# Substitutions in a nanobody modelled against a deazaflavin-dependent oxidoreductase

The target was a nitroreductase family deazaflavin-dependent oxidoreductase from a Deltaproteobacteria bacterium.

Target sequence: MTLELDDRESLMRASYIRLTATGRKTGERRTVELSFAVKGNEILCLAGDGGKVQWYQNLLSDPKVSIRVGNISLRGRAVKRISHPKKLAREILALFREKYGAAYVRDWYQGTDRAPVRIKVLGRKLD

Starting nanobody, numbered sequentially along the chain: DVQLQASGGGSVQAGGSLRLSCVASQNLAFLYSMGWYRQVPGSQRERVALINPFRVKYAGSVEGRFTISRDNAKNSIYLQMNNLKPEDSAVYYCRADTRSYYWGQGTQVTVSS

This is the structural model for those sequences.
């Protein structure tokens, strides 16, 4: 496991993460702020519009990411192949409901299909 | 436990403007999202506008006329209401979501023809 106790505690306290990936069209770094849940050594997110959003498309092109939460920067890698994506999306919604509450999920995540995202944490980003 | 104080309601003629304010008893960083809802007698509260740190959403009936905004330093959200119509008349409520949820007291908006 590469997720140390202090890093896990920071992730568990944080409402959102800042995820930075390589832009698929420009090669430049792109940062978004996302709702997330933690399960084991993984950060779980949902991509809107059935995965048509740009940050998700960037992850499909280059799965290496950095993740910032508070003062901590982590390296991660998006899992490209998800065997049961609808089941995982429902699981992530359940985790979001536990973390953010039912009203938050209703307001921000109800409606269209969502693409699930799993990001394996690789460790602290050296700086 | 979050307390919300809404204000800024009043009477205005159609085409006019009002600005609603909602002050939270806690730093907005501890809240996941906030929003404005409205209710006319005999109807359910309807969502008007929602905000979190990176996104806003509007009901279709107010999009382009209303703007929700957030000021973390004042622990407040606002609703700027422009080009008001008689059908915008309602009691307006502020709501904040943590893992739970909290409502403010309503503020009456009345738009006359």
């Amino acid at each position: 496991m590469t997720l140390e106790l202090d890093d896990r505690e920071s992730l568990m306290r944080a409402s959102y993460i800042r995820l930075t990936a390589t832009g698929r069209k420009t090669g430049e770094r792109r940062t978004v702020e996302l709702s997330f849940a933690v399960k084991g050594n993984e950060i779980l997110c949902l991509a809107g519009d059935g995965g048509k959003v740009q940050w998700y498309q960037n992850l499909l092109s280059d799965p290496k990411v950095s993740i910032r939460v508070g003062n901590i920067s982590l390296r991660g890698r998006a899992v490209k192949r998800i065997s049961h994506p609808k089941k995982l999306a429902r699981e992530i919604l359940a985790l979001f409901r536990e973390k953010y509450g039912a009203a938050y999920v209703r307001d921000w995540y109800q409606g269209t299909d969502r693409a699930p995202v799993r990001i394996k944490v690789l460790g602290r980003k050296l700086d | 436990d979050v307390q919300l104080q809404a204000s800024g309601g009043g009477s205005v003629q159609a085409g006019g403007s009002l600005r609603l304010s909602c002050v939270a008893s806690q730093n907005l960083a501890f809240l996941y999202s906030m929003g404005w809802y409205r209710q006319v007698p005999g109807s359910q509260r309807e969502r008007v506008a929602l905000i979190n740190p990176f996104r806003v959403k509007y009901a279709g009936s107010v999009e382009g006329r209303f703007t929700i905004s957030r000021d973390n330093a004042k622990n407040s959200i606002y609703l700027q209401m422009n080009n008001l119509k008689p059908e915008d008349s309602a009691v307006y409520y502020c709501r904040a979501d943590t893992r739970s949820y909290y409502w403010g007291q309503g503020t009456q908006v009345t738009v006359s023809s």

Every structure described here, like every gain, loss or absence of change, was estimated by computation rather than measured.

(1) The first trial applied Y32L+R99H to the starting nanobody, the initial template. In CDR1, Y32 lay against target S15, Y100 and Y104, with hydrogen bonds from its backbone to target Y16 and from its hydroxyl to the target K99 backbone. In CDR3, R99 hydrogen-bonded to the target E98 backbone. Predicted affinity decreased. L32 lost the S15 and K99 contacts, and H99 exchanged the E98 bond for contact with target Y100. Either substitution could have been responsible.

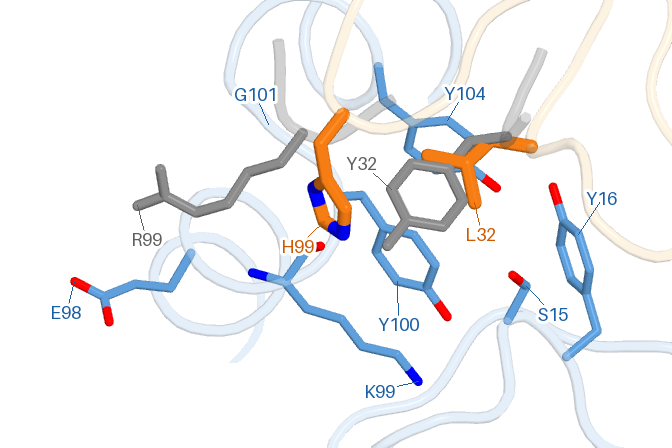
Y32L+R99H near target S15, Y16, E98, Y100 and Y104, with old side chains in gray, new ones in orange and target residues in blue. The close-ups each come from a single predicted structure, whose polar contacts are dashed; the text counts only contacts that most of the models share.

(2) N52E altered a CDR2 asparagine that rested against target W108. The variant ranked far lower, and no reliable binding pose emerged. A longer, charged side chain may have been difficult to accommodate beside the indole ring.

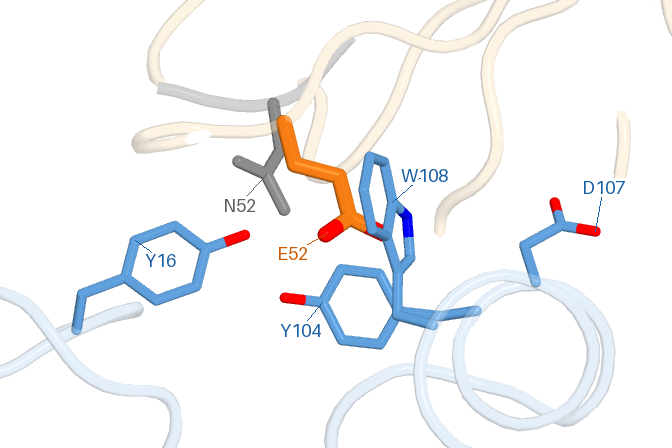
N52E superimposed on the template's pose, with target Y16, Y104, D107 and W108.

(3) I51F+T98E changed two peripheral residues, which only grazed target W108 and Y100, respectively. The modelled interaction became much weaker, and the nanobody could not be placed with confidence. The slight original contacts did not explain so large an effect.

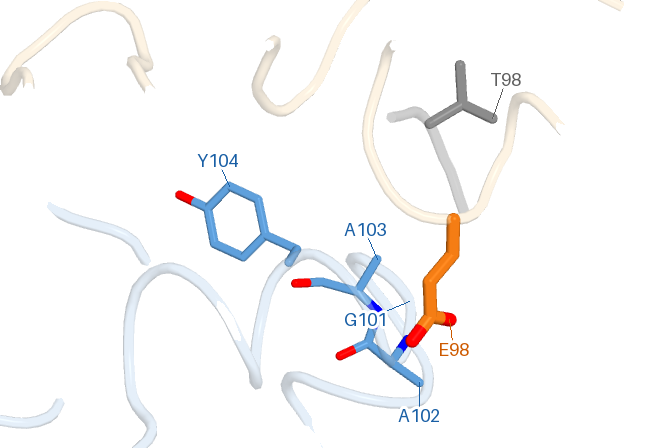
T98E superimposed on the template's pose, with target G101, A102, A103 and Y104.

(4) S100K replaced a CDR3 serine that had no consistent contact with the target. The ranking hardly moved, and the template was retained. The lysine likewise found no steady partner, which probably explained the tolerance. Elsewhere, binder R95 gained a salt bridge to target D107 and binder Y101 met target A103, while binder S33 lost contact with target Y104.

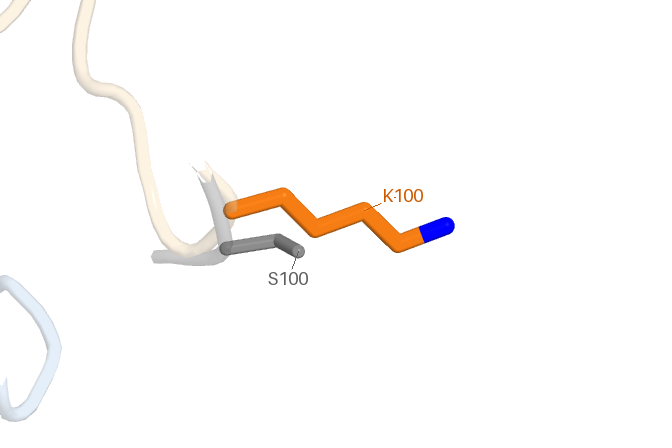
S100K, with no target residue near enough to be drawn.

(5) Y32H+D97R changed the tyrosine lying against target S15, Y100 and Y104, together with a CDR3 aspartate near the like-charged target D107. This variant ranked lower. H32 kept the Y16 bond and both aromatic contacts and bonded to the target Y100 backbone, but lost S15 and K99. R97 only brushed target A103 and Y104. Any relief of charge repulsion was apparently outweighed, whether by the smaller, more polar ring or by the arginine itself.

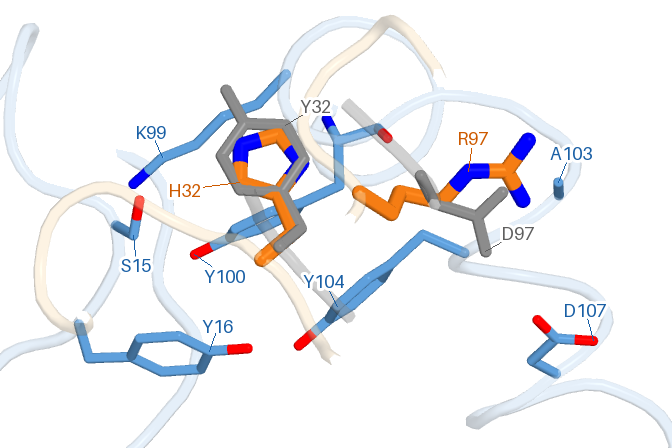
Y32H+D97R with target Y16, Y100, A103, Y104 and D107.

(6) R55K+R99K exchanged two arginines for lysines. R55, in CDR2, lay on target W108 near the positive target R114, while R99 bonded to the target E98 backbone. Predicted affinity was essentially unchanged, and neither substitution was kept. The lysines preserved the W108 contact and the E98 bond, suggesting that neither required arginine.

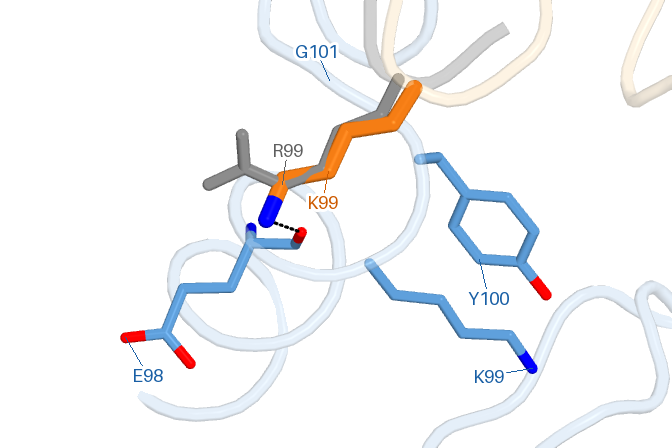
R99K with target E98, K99, Y100 and G101.

(7) Y32I+F54Y altered the ring beside target Y100 and Y104 and a CDR2 phenylalanine that touched target Y16 and E33. A large decrease in predicted affinity followed, leaving no dependable pose. Removal of the ring at binder position 32 was a plausible cause, although the added hydroxyl at 54 could not be excluded.

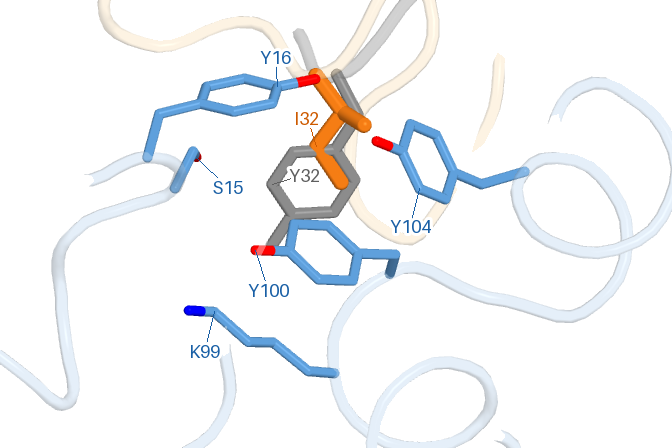
Y32I with target S15, Y16, K99, Y100 and Y104.

(8) S33A+R55V replaced two neighbours of target W108, of which the CDR1 serine also touched target Y104. The design ranked far below the template, and its placement was uncertain. Loss of the serine hydroxyl or a branched residue in CDR2 might have disturbed the fit around W108, but the effects were not separable.

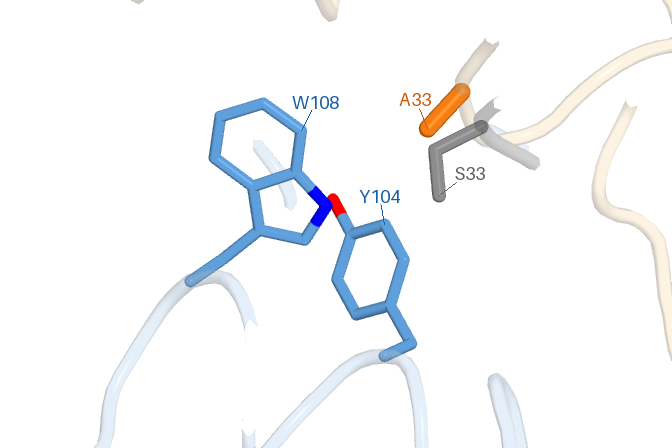
S33A with target Y104 and W108.

(9) Y32F+R55G removed the hydroxyl that bonded to the target K99 backbone and the arginine that lay on target W108 near R114. The modelled interaction grew stronger, and this design became the template. F32 retained the tyrosine's other contacts, while G55 scarcely reached W108. Binder F54 gained target W108 and Y109 in place of E33, and binder S33 lost target Y104. Glycine may have relieved repulsion from R114 or let the loop settle differently, although this trial alone could not apportion the gain.

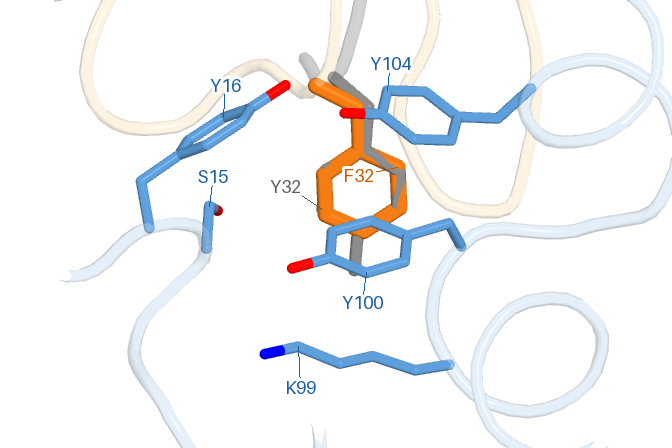
Y32F with target S15, Y16, K99, Y100 and Y104.

(10) P53I replaced a CDR2 proline that, in the new template, touched target Y16 and E33. Predicted affinity increased, and the substitution was carried forward. I53 kept both contacts, binder F54 exchanged target W108 for E33 and L34, and binder S33 now hydrogen-bonded to W108 instead of simply resting against it. The backbone bond from binder F32 to target Y16 was lost. A larger hydrophobic side chain on a less constrained backbone probably improved the fit of CDR2.

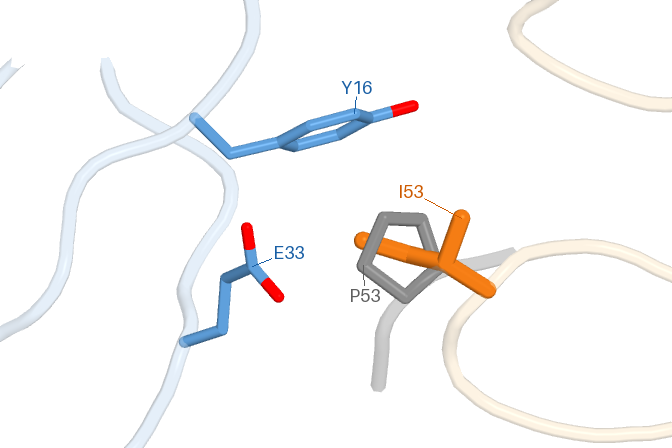
P53I with target Y16 and E33.

(11) S33Y replaced the serine that hydrogen-bonded to target W108. The modelled interaction weakened greatly, and no credible pose was found. The space beside target Y104 and W108 was probably too small for another ring.

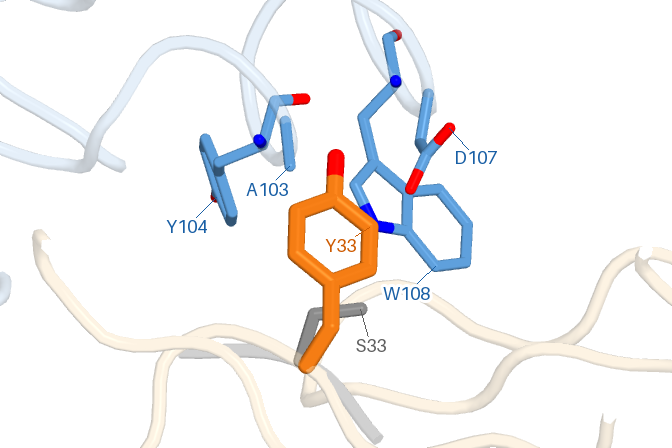
S33Y superimposed on the template's pose, with target A103, Y104, D107 and W108.

(12) S33T changed the same hydrogen-bonding partner of target W108. The variant ranked about level with the template and was not adopted. Threonine preserved the bond and also packed against W108, suggesting room for a methyl group but little benefit from it.

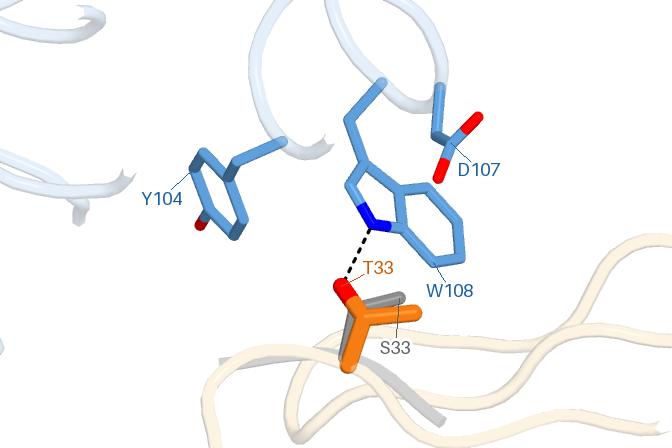
S33T with target Y104, D107 and W108.

(13) F32Y+N52E restored the hydroxyl to the ring beside target Y100 and Y104 and replaced the asparagine against target W108. Predicted affinity decreased sharply, and the binding geometry was unresolved. The glutamate was the likelier cause, since it had produced a similar result alone in trial 2.

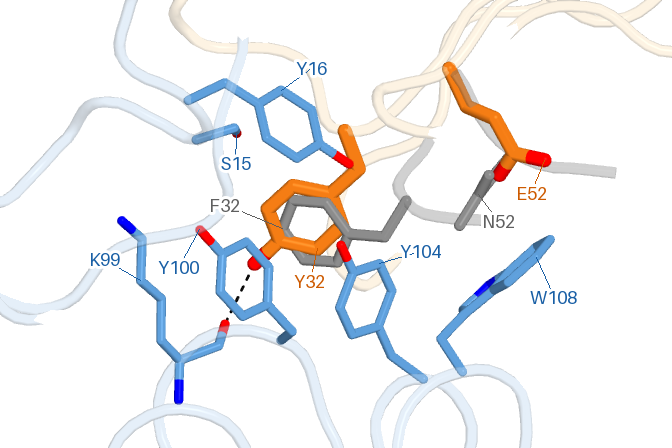
F32Y+N52E with target Y16, Y100, Y104 and W108.

(14) F32I put a branched aliphatic residue in place of the ring that contacted target Y100 and Y104. The design ranked much lower. I32 still touched both tyrosines and formed backbone hydrogen bonds to target S15 and Y16, but the pose shifted. Binder A29 gained backbone bonds to S15 and Y16 too, and binder F30 met target R13. Meanwhile, binder S33 lost its bond to target W108, and framework R47 its salt bridge to target D107. The ring therefore appeared to help orient the nanobody, and the new contacts did not compensate for its removal.

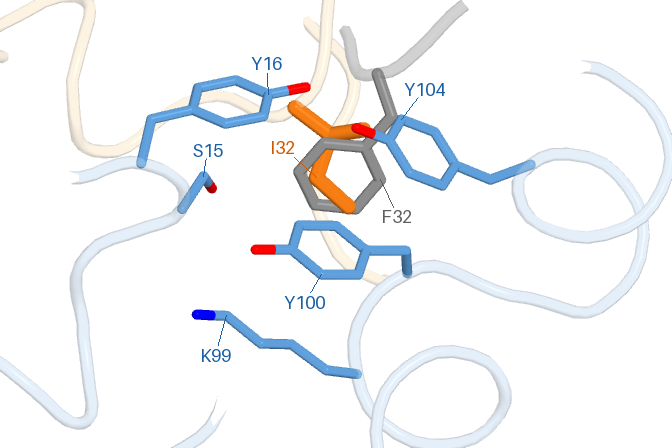
F32I with target S15, Y16, K99, Y100 and Y104.

(15) F32Y alone returned tyrosine to the site beside target Y100 and Y104. No appreciable change in predicted affinity resulted, and the template kept F32. Both rings made the same contacts. This indifference to the hydroxyl pointed to R55G as the source of the gain in trial 9, albeit in a different background, and to N52E as the source of the loss in trial 13.

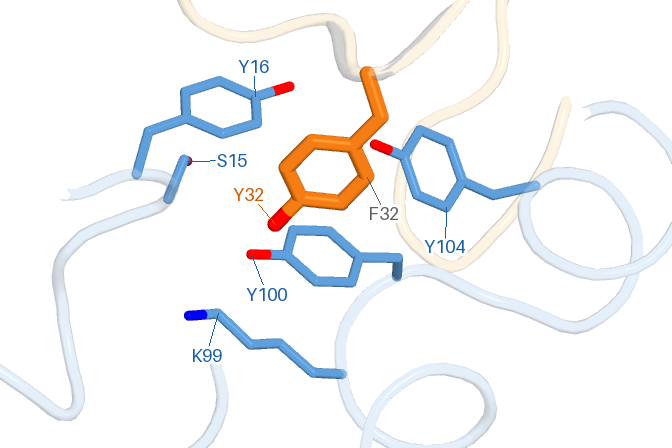
F32Y with target S15, Y16, K99, Y100 and Y104.

(16) L31Y+I51V changed CDR1 and CDR2 residues in marginal contact with target Y16 and W108, respectively. The modelled interaction remained about as strong, and the template stood. Both new residues stayed peripheral, although binder S33 gained packing against W108. Compared with trial 3, the result suggested that binder position 51 accepted a smaller residue more readily than a larger one, but neither was tested alone.

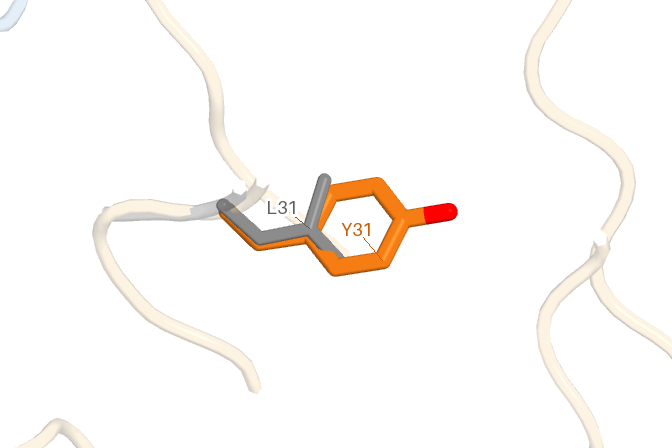
L31Y, with no target residue near enough to be drawn.

The best design was that of trial 10, carrying Y32F+P53I+R55G. It ranked far higher than the starting nanobody, and its interface was predicted with moderate confidence.

Final sequence: DVQLQASGGGSVQAGGSLRLSCVASQNLAFLFSMGWYRQVPGSQRERVALINIFGVKYAGSVEGRFTISRDNAKNSIYLQMNNLKPEDSAVYYCRADTRSYYWGQGTQVTVSS

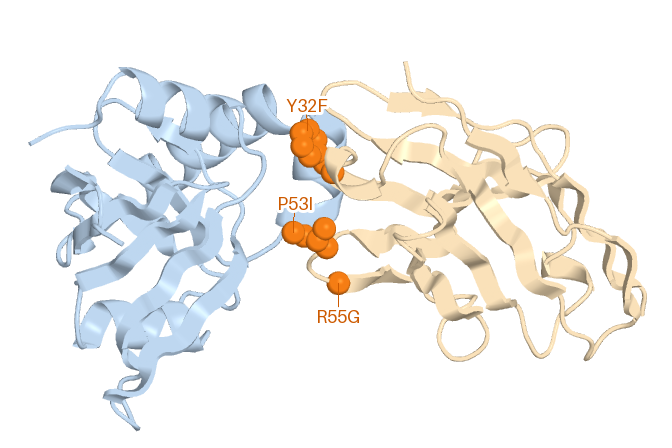
The final complex, with the target in pale blue, the nanobody in pale orange and the Y32F+P53I+R55G substitutions as orange spheres.

Overall, the predictions favored a binder fitted closely around target Y16, Y100, Y104 and W108. At binder position 32 they preferred phenylalanine or tyrosine against target Y100 and Y104, and at 33 a small hydroxyl-bearing residue, serine or threonine, bonded to target W108. In CDR2 they favored neutral N52 beside W108, hydrophobic I53 and F54 over target Y16 and E33, and probably glycine at 55. Binder R47, L50 and K57 engaged target D107, the last two also touching W108, but were never varied. Arginine or lysine at binder position 99 maintained the bond to the target E98 backbone. The clearest choices to avoid were isoleucine at 32, tyrosine at 33 and glutamate at 52, whereas leucine or histidine at 32, I51F+T98E and S33A+R55V were disfavored on the evidence of paired substitutions only.